Interviewer: Which surface does this antibody Fv cover on its target, an AsnC/Lrp ligand binding domain-containing transcription regulator from Nitrososphaerota?

The target sequence is: MGWKLPYVMINCEMGSESSVIDKLKPIECVKEVTGVFGNYDVLVKIQSAKVDEIKHTITTRIRSLDKIRCTTTLICSN

The starting heavy and light chains are: VH: QVQLQESGPGLVKPSETLSLTCTVSGFSVISYDLHWVRQAPGKGLEWLGVIKKYDRTNYNTPFTSRLTISVDTSKNQFSLKLSSVTAADTAVYYCARMRQNGLDHWGQGTLVTVSS VL: EIVLTQSPDFQSVTPKEKVTITCRASQSVIFDLHWYQQKPDQSPKLLIKHADELVSGIPSRFSGSGSGTDFTLTINSLEAEDAATYYCQQTQGLPFTFGQGTKLEIK

Folding the sequences together gives this model.
């Protein structure tokens, strides 16, 4: 199974959800950014043909944002 | 500078509750996900659980019924309570802070011995 | 639960040699695999995040690689101070889990 249509579930600092969303939208490879309720605050859809680009986006561009506490990556089975 | 320090009784009797406090400085307990990890003598690391914003918790499966992690924001502390302990709960207990999915700062650890 | 199996459990190594430690996950952790060093009587210390990201302040002789289920920690030109137990940890799925550890000793 390849890395088709990865989603990233994000937890942010309390009250920072809007600013995190605004910082995520312009990232290349980020195709959708949506606020959600539950155990996570923001859902991000990433799309790229290359696994290295997906990993770089998640680890370097997303997780490095100051207000993000942690993230969980989901790989669609199909 | 970021520091975490565990404190609590070093000896706990079987069937009683193990209670530990982690005192932090250099950051606020509400700003990070905060973890407890333990290590039985001569054994590896065992993740116990985490407390997140809004006092949400996740516990490792064997501890779901016995473990409570909580935060005291006024003292900048978080704590662990493990009920109904046995000799198998003898371990060094660590508190740790998670940043960017890594446990980047750990307390020094405190040994808790469960003995009659 | 995602089980992490490290190899070897123990290794005795000559200084200045290259050391390779592996971590295999029972299911994919993608790149949410981190490495810790624990010296005797000390707390664990984070070395590498996200399979291959060296933590600030950690010597460049340490490196990591891998994705999915197979990961490697490499120490190029081992130093005496590197004698320790090394653990991998996954944060892809709850509960978070550690490998059983790999103890390195210096010959």
């Amino acid at each position: 199974m390849g890395w088709k249509l990865p989603y990233v579930m994000i937890n942010c600092e309390m009250g920072s959800e809007s600013s995190v969303i605004d910082k995520l939208k312009p990232i290349e490879c980020v195709k959708e950014v949506t606020g959600v309720f539950g155990n996570y605050d923001v859902l991000v859809k990433i799309q790229s043909a290359k696994v290295d680009e997906i990993k770089h986006t998640i680890t370097t561009r997303i997780r490095s944002l100051d207000k993000i506490r942690c993230t969980t990556t989901l790989i669609c089975s199909n | 500078q970021v520091q975490l320090q565990e404190s609590g009784p070093g000896l706990v009797k079987p069937s009683e509750t193990l209670s530990l406090t982690c005192t932090v400085s250099g950051f606020s307990v509400i700003s990070y996900d905060l973890h407890w990890v333990r290590q039985a003598p001569g054994k590896g690391l065992e993740w116990l659980g985490v407390i997140k914003k809004y006092d949400r918790t996740n516990y490792n499966t064997p501890f779901t019924s016995r473990l409570t992690i909580s935060v005291d924001t006024s003292k900048n502390q978080f704590s662990l309570k493990l009920s109904s302990v046995t000799a198998a709960d003898t371990a060094v207990y660590y508190c740790a802070r998670m940043r960017q999915n890594g446990l980047d700062h750990w307390g020094q650890g405190t040994l808790v011995t469960v003995s009659s | 639960e995602i089980v992490l199996t490290q190899s070897p459990d123990f290794q005795s190594v000559t200084p200045k040699e290259k050391v390779t430690i592996t971590c295999r996950a029972s299911q994919s952790v993608i790149f949410d695999l981190h490495w810790y060093q624990q010296k005797p009587d000390q707390s664990p210390k984070l070395l590498i995040k996200h399979a291959d990201e060296l933590v600030s302040g950690i010597p460049s002789r340490f490196s990591g690689s891998g994705s999915g289920t197979d990961f490697t920690l490499t120490i190029n030109s081992l130093e005496a101070e590197d004698a320790a137990t090394y653990y991998c940890q996954q944060t892809q799925g709850l509960p978070f889990t550690f490998g059983q550890g790999t103890k390195l000793e210096i010959k």

Designer: It covers strands, loops and a helical face. The heavy chain lies mainly around target Arg69 and Met14, while the light chain meets target Trp3 and the helix bearing Lys55, Ile58, Thr59 and Arg63. Numbering runs sequentially along each chain, with no antibody scheme. Every structure and outcome here is a computed view of the interface, not a laboratory measurement.

Interviewer: What happens with heavy Ser31 to Arg, in CDR-H1?

Designer: It is predicted to bind better and becomes the current lead. Serine only grazes target Glu13 and Arg69. Arginine lies against Glu13 and forms salt bridges with it and target Asp66. Reaching those acids probably outweighs bringing a positive charge near target Lys67.

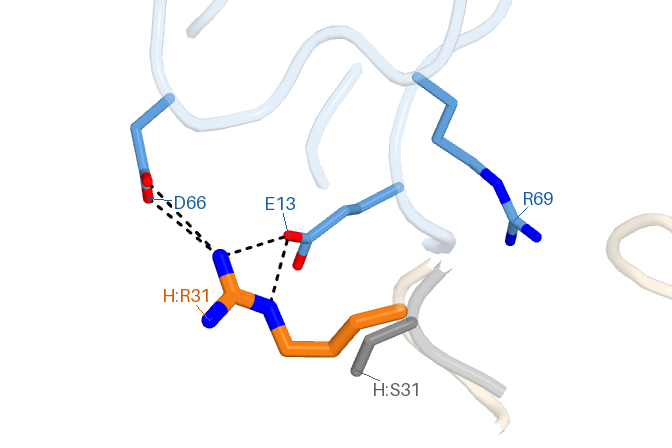
Heavy Ser31 to Arg, with the old side chain gray, the new one orange, and target Glu13, Asp66 and Arg69 blue. Dashes in these pictures mark polar contacts in a single prediction; only those that persist from model to model count as bonds in the text.

Interviewer: And heavy Lys53 to Asp, in CDR-H2?

Designer: Computed binding goes up, so this substitution is kept too. Lysine looks well connected: it forms salt bridges with target Glu17 and Asp41, hydrogen bonds to the Cys12 backbone, and rests against Cys12, Met14 and Arg69. Aspartate merely brushes Arg69. However, heavy Lys52 gains a hydrogen bond to target Asn11 and a backbone hydrogen bond with Arg69, and heavy Asp33 settles against that arginine. Removing a long, positive side chain beside Arg69 may let its neighbours fit more closely.

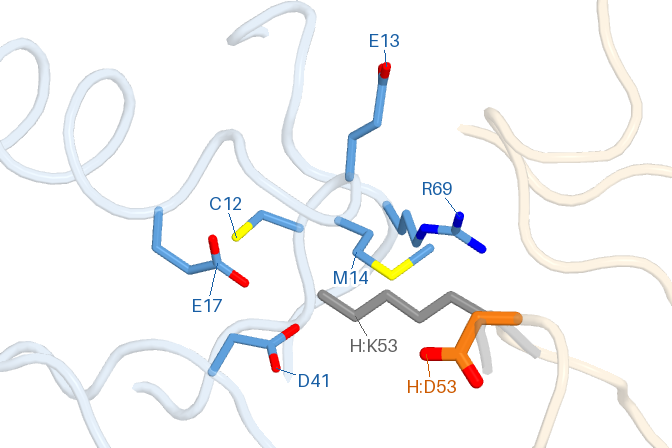
Heavy Lys53 to Asp, with target Cys12, Glu13, Met14, Glu17, Asp41 and Arg69.

Interviewer: What about taking that heavy Asp53 to Trp?

Designer: The variant is predicted to bind worse, and aspartate stays. Tryptophan presses against target Met14 and Arg69, where aspartate makes hardly any contact. I infer that a small acidic residue suits the surroundings of Arg69 better than a large one, even when the large one touches more.

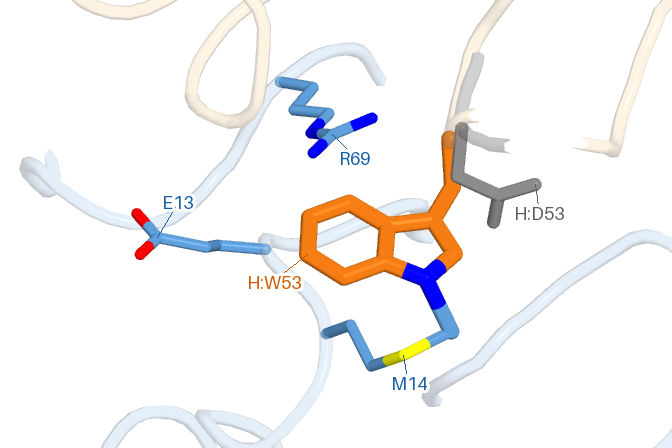
Heavy Asp53 to Trp, beside target Glu13, Met14 and Arg69.

Interviewer: Next door, how does heavy Tyr54 to Gly fare?

Designer: Computed binding drops sharply, so tyrosine remains. Its ring lies against target Met14, while glycine has no lasting contact. Heavy Ile30 and Lys52 also lose backbone hydrogen bonds with target Arg69, and heavy Arg31 loses its bridge to target Asp66 while leaning onto Glu13. Heavy Asp53 gains a salt bridge with Arg69 but approaches the like charge of target Asp41. Such widespread shifts suggest that glycine loosens the loop.

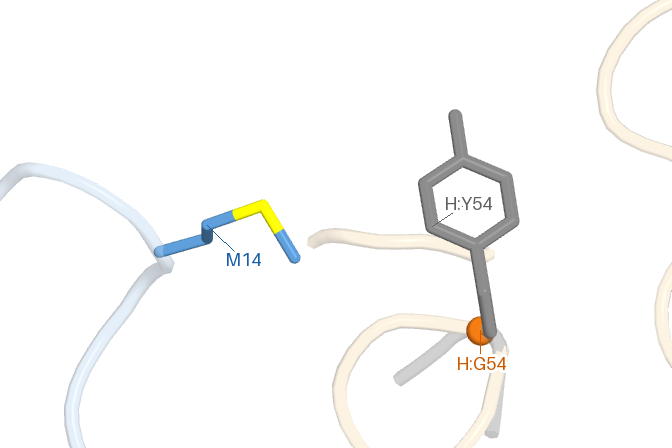
Heavy Tyr54 to Gly, with target Met14.

Interviewer: Over in CDR-L1, what does light Phe31 to Glu do?

Designer: It lowers computed binding and is dropped. Phenylalanine nestles among target Trp3, Lys55, Ile58 and Thr59. Glutamate keeps only Trp3 from that patch and adds a salt bridge to target Arg63. Other contacts shift both ways, including the loss of light His50's backbone hydrogen bond with Lys55. The new charge pair apparently cannot replace an aromatic ring covering nonpolar surface.

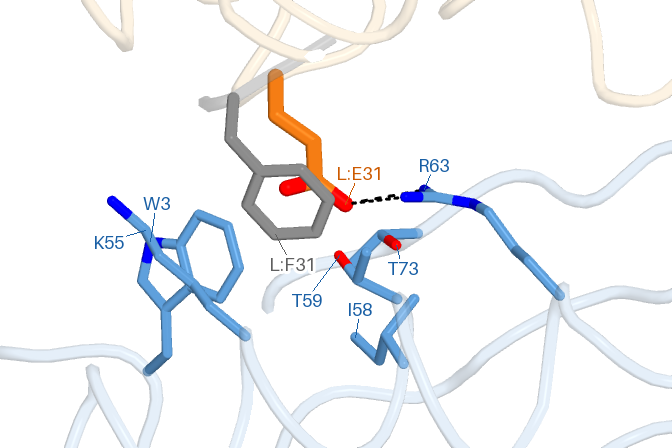
Light Phe31 to Glu, among target Trp3, Lys55, Ile58, Thr59, Arg63 and Thr73.

Interviewer: Back in CDR-H2, what follows from heavy Lys52 to Asp?

Designer: That variant is predicted to bind far worse, and the current lead stands. Lysine makes a hydrogen bond to target Asn11 and a backbone hydrogen bond with Arg69. With aspartate, the antibody cannot be placed reliably on the target, so there are no new contacts from which to read a cause.

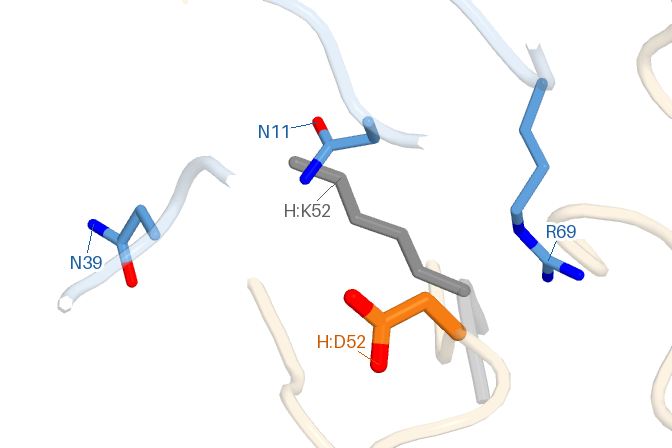
Heavy Lys52 to Asp, near target Asn11, Asn39 and Arg69.

Interviewer: How about light Asp32 to Pro, in CDR-L1?

Designer: Computed binding falls steeply, so aspartate is retained. It forms a salt bridge with target Arg63, whereas the proline variant has no trustworthy bound arrangement. Proline removes the charge, restricts the backbone and lacks an amide hydrogen. Any of these could contribute, and this substitution does not separate them.

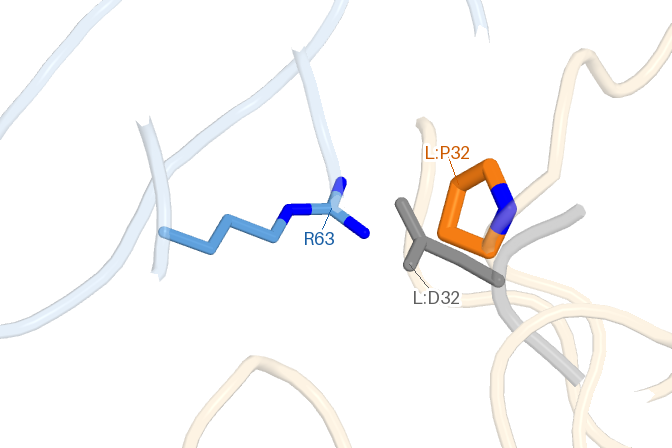
Light Asp32 to Pro, with target Arg63.

Interviewer: What comes of heavy Arg31 to Ser, which restores the starting residue?

Designer: It is predicted to bind better and becomes the current lead. The salt bridges to target Glu13 and Asp66 give way to a hydrogen bond from serine to Glu13. Arginine's earlier advantage comes with lysine at heavy position 53, which now holds aspartate. The preference may therefore depend on how the neighbouring loop sits, though the contacts alone do not explain the reversal.

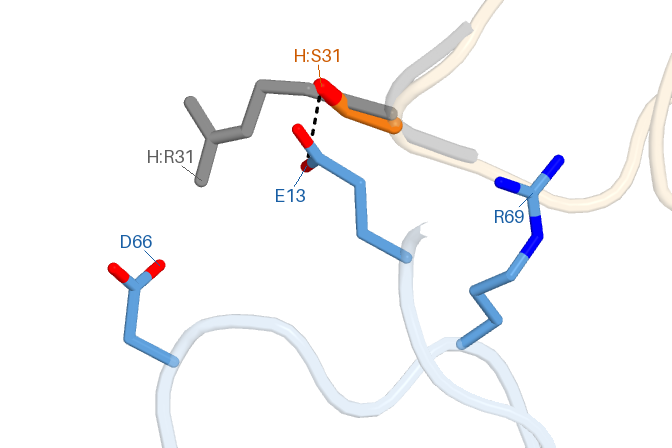
Heavy Arg31 to Ser, beside target Glu13, Asp66 and Arg69.

Interviewer: In CDR-H3, what is the effect of heavy Gly102 to Thr?

Designer: Computed binding rises, and threonine is carried forward. Neither residue touches the target consistently, so direct contacts offer no explanation. Threonine allows fewer backbone shapes than glycine and might steady the loop, where heavy Gln100 and Asn101 meet the target, but that is conjecture.

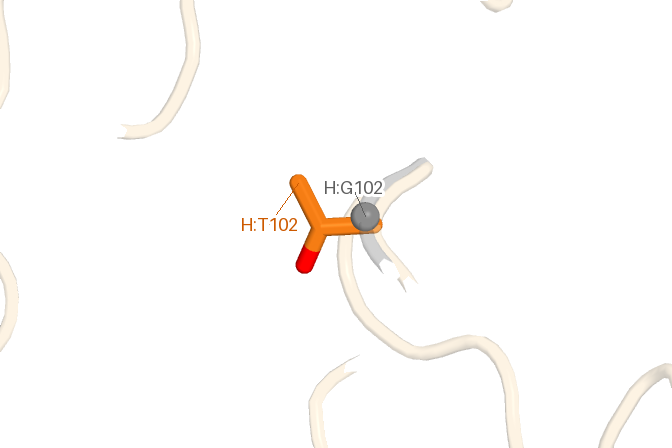
Heavy Gly102 to Thr, with no target residue near enough to draw.

Interviewer: And heavy Asp33 to Asn, in CDR-H1?

Designer: Predicted binding is about the same, so the current lead keeps aspartate. Asparagine still rests against target Arg69 but gives up the salt bridge, and it hydrogen bonds to target Asn11. Meanwhile heavy Lys52 loses its bond to Asn11, and heavy Tyr32 its backbone bond with Arg69. The negative charge here seems dispensable when a similarly shaped polar residue takes over.

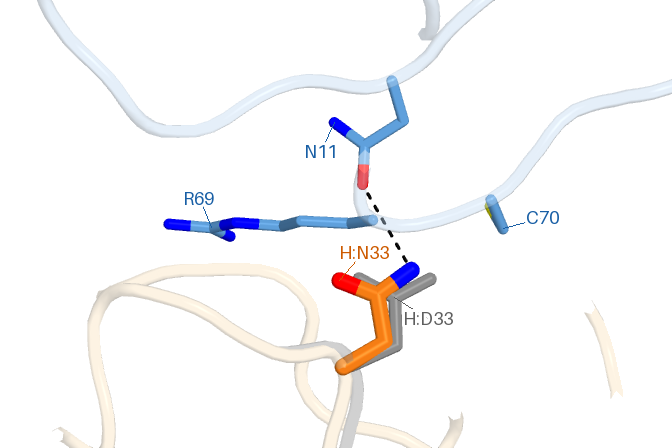
Heavy Asp33 to Asn, with target Asn11, Arg69 and Cys70.

Interviewer: Where does heavy Ser31 to Tyr leave the design?

Designer: It is predicted to bind worse, and serine stays. The ring lies against target Glu13 without serine's hydrogen bond, and neighbouring heavy Tyr32 loses its backbone hydrogen bond with target Arg69. The bulky ring may nudge the loop out of position.

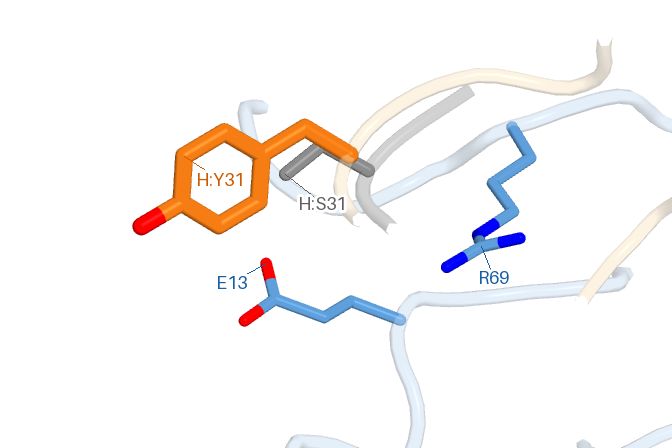
Heavy Ser31 to Tyr, near target Glu13 and Arg69.

Interviewer: What about light His50 to Tyr, in CDR-L2?

Designer: Computed binding goes down a long way, so the substitution is discarded. Histidine spans the target helix, with a backbone hydrogen bond to Lys55, contact with Thr59 and a hydrogen bond to Arg63. Tyrosine yields no dependable placement of the antibody. Perhaps its longer ring cannot fit there or reproduce histidine's bonding geometry.

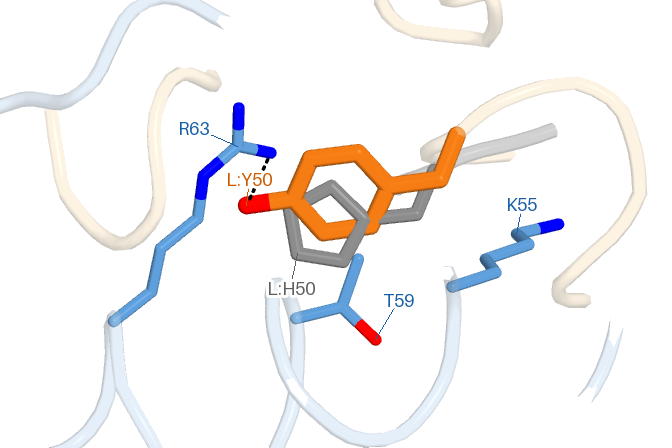
Light His50 to Tyr, with target Lys55, Thr59 and Arg63.

Interviewer: How does heavy Ile51 to Val, in CDR-H2, compare?

Designer: Computed binding holds roughly level, and isoleucine remains. It has no persistent target contact, and valine only skims target Arg69. Heavy Lys52 again loses its hydrogen bond to target Asn11 at no clear cost, which suggests that this bond is not essential.

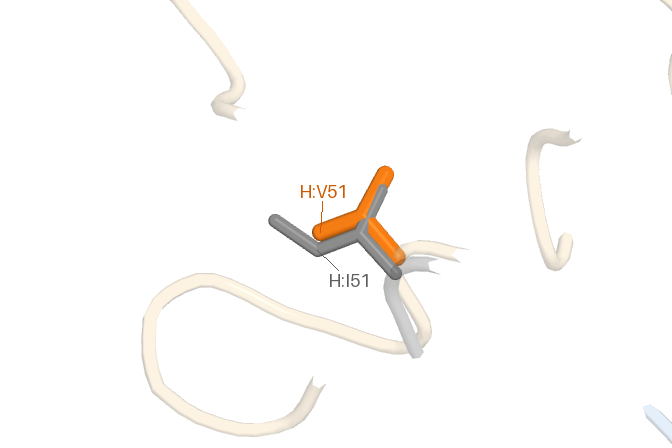
Heavy Ile51 to Val, with no target residue close enough to show.

Interviewer: What does heavy Tyr54 to Met give?

Designer: Little change in predicted binding, so tyrosine is kept. Methionine loses the contact with target Met14 and finds no stable replacement. Glycine loses that contact too but fares far worse, so its penalty probably owes more to flexibility or the missing side chain than to Met14 itself.

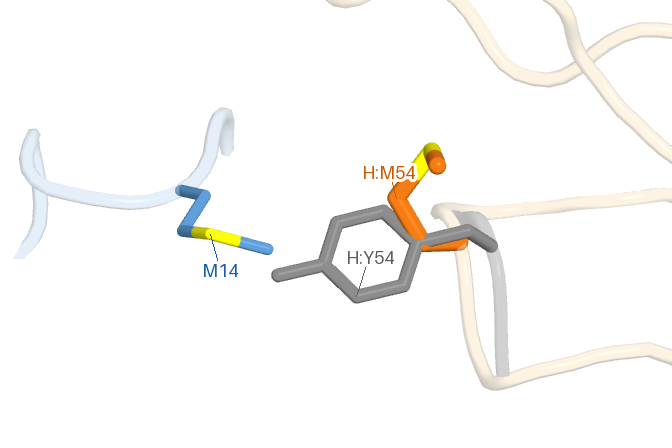
Heavy Tyr54 to Met, beside target Met14.

Interviewer: And heavy Ile30 to Met, in CDR-H1?

Designer: The variant is predicted to bind about as well as the current lead and does not replace it. Both residues make a backbone hydrogen bond with target Arg69. An interaction through the main chain can plausibly survive swapping one nonpolar side chain for another.

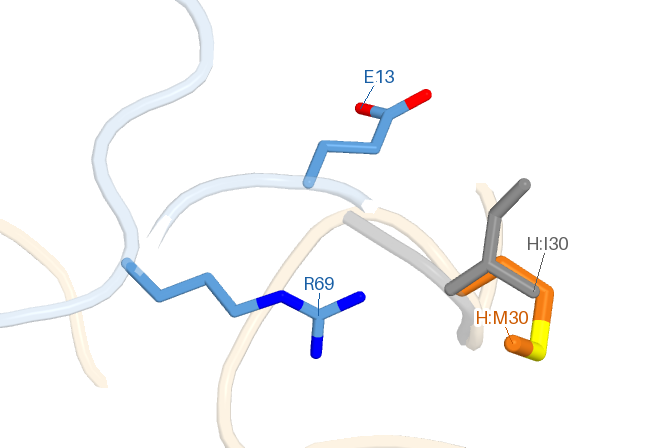
Heavy Ile30 to Met, with target Glu13 and Arg69.

Interviewer: How does heavy Lys52 to Glu turn out?

Designer: Computed binding is essentially unchanged, and lysine stays. Its hydrogen bonds with target Asn11 and Arg69 fade to glancing contacts, while light Glu53 gains a salt bridge to target Lys55. Negative charge alone therefore cannot explain aspartate's large predicted loss at heavy position 52. Glutamate's extra length may matter, or the new light chain bridge may compensate.

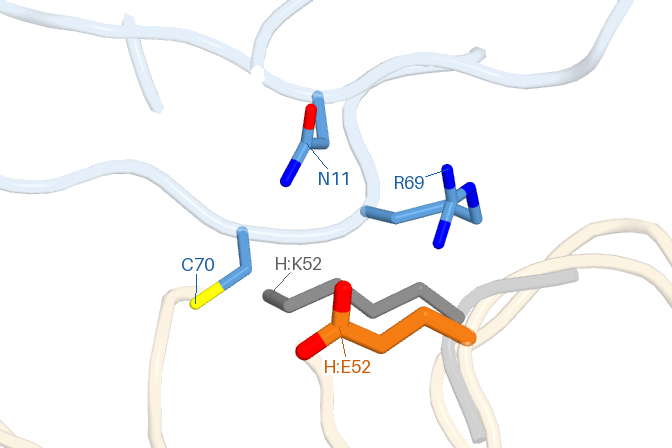
Heavy Lys52 to Glu, near target Asn11, Arg69 and Cys70.

Interviewer: What happens with heavy Tyr32 to His, in CDR-H1?

Designer: Predicted binding stays about where it is, as does the current lead. Histidine preserves tyrosine's backbone hydrogen bond with target Arg69, so the position of the main chain seems to matter more than which ring it carries.

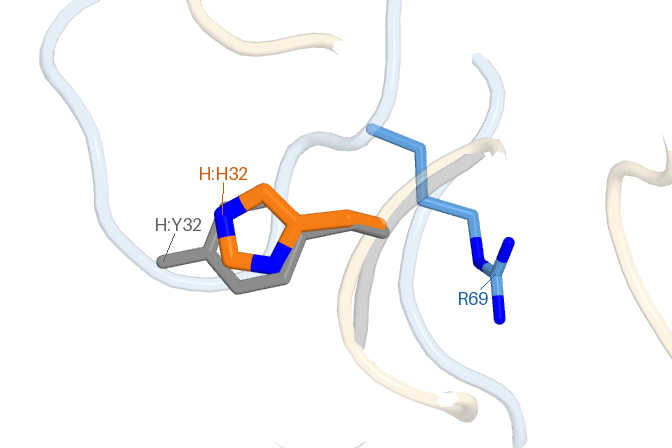
Heavy Tyr32 to His, with target Arg69.

Interviewer: And heavy Ser31 to Val?

Designer: Computed binding goes down, so serine is retained. Valine's side chain cannot hydrogen bond as serine's can, and it scarcely reaches target Glu13 or Arg69. Heavy Asp33 also stops resting against Arg69, and heavy Arg56 loses its bond to the backbone of target Gly38. A branched, nonpolar residue seems poorly suited to this polar spot.

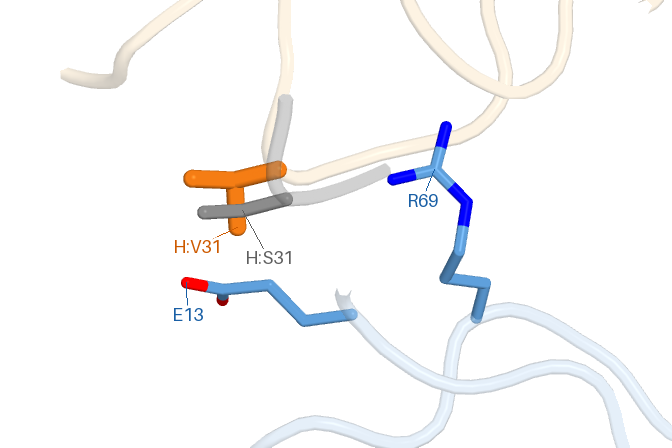
Heavy Ser31 to Val, beside target Glu13 and Arg69.

Interviewer: Which design comes out best overall?

Designer: The one carrying heavy Lys53 to Asp and heavy Gly102 to Thr, with heavy position 31 back at serine. It is predicted to bind far better than the start, and its interface is modelled with confidence.

Its sequences are: VH: QVQLQESGPGLVKPSETLSLTCTVSGFSVISYDLHWVRQAPGKGLEWLGVIKDYDRTNYNTPFTSRLTISVDTSKNQFSLKLSSVTAADTAVYYCARMRQNTLDHWGQGTLVTVSS VL: EIVLTQSPDFQSVTPKEKVTITCRASQSVIFDLHWYQQKPDQSPKLLIKHADELVSGIPSRFSGSGSGTDFTLTINSLEAEDAATYYCQQTQGLPFTFGQGTKLEIK

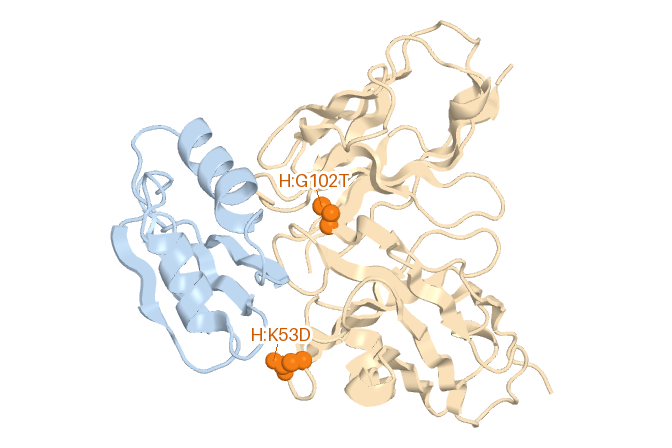
The whole final complex, with the target pale blue, the binder pale orange and side chains that differ from the start as orange spheres.

Interviewer: So what does this target want from a binder?

Designer: On the light chain, the predictions favor aromatic Phe31 against target Trp3 and the helix, acidic Asp32 opposite target Arg63, and compact, hydrogen bonding His50 beside target Thr59. Other contacts persist untested by substitution, including light Ile30 on target Trp3, Thr73 and Ile75, and heavy Asn101 on target Cys70 and Thr71.

On the heavy chain, they favor loops that hold backbone hydrogen bonds with target Arg69, small acidic Asp53 nearby, Ser31 bonding to target Glu13 once Asp53 is present, and threonine over glycine at 102. Heavy positions 30, 32, 33 and 51 tolerate similar side chains, while 52 accepts lysine or glutamate and 54 tyrosine or methionine.

The predictions argue against glutamate at light 31, proline at light 32 and tyrosine at light 50. On the heavy chain, they argue against tyrosine or valine at 31, aspartate at 52, lysine or tryptophan at 53, and glycine at 54. Around target Arg69, they appear to favor a good fit of the whole loop over extra contacts from any one side chain.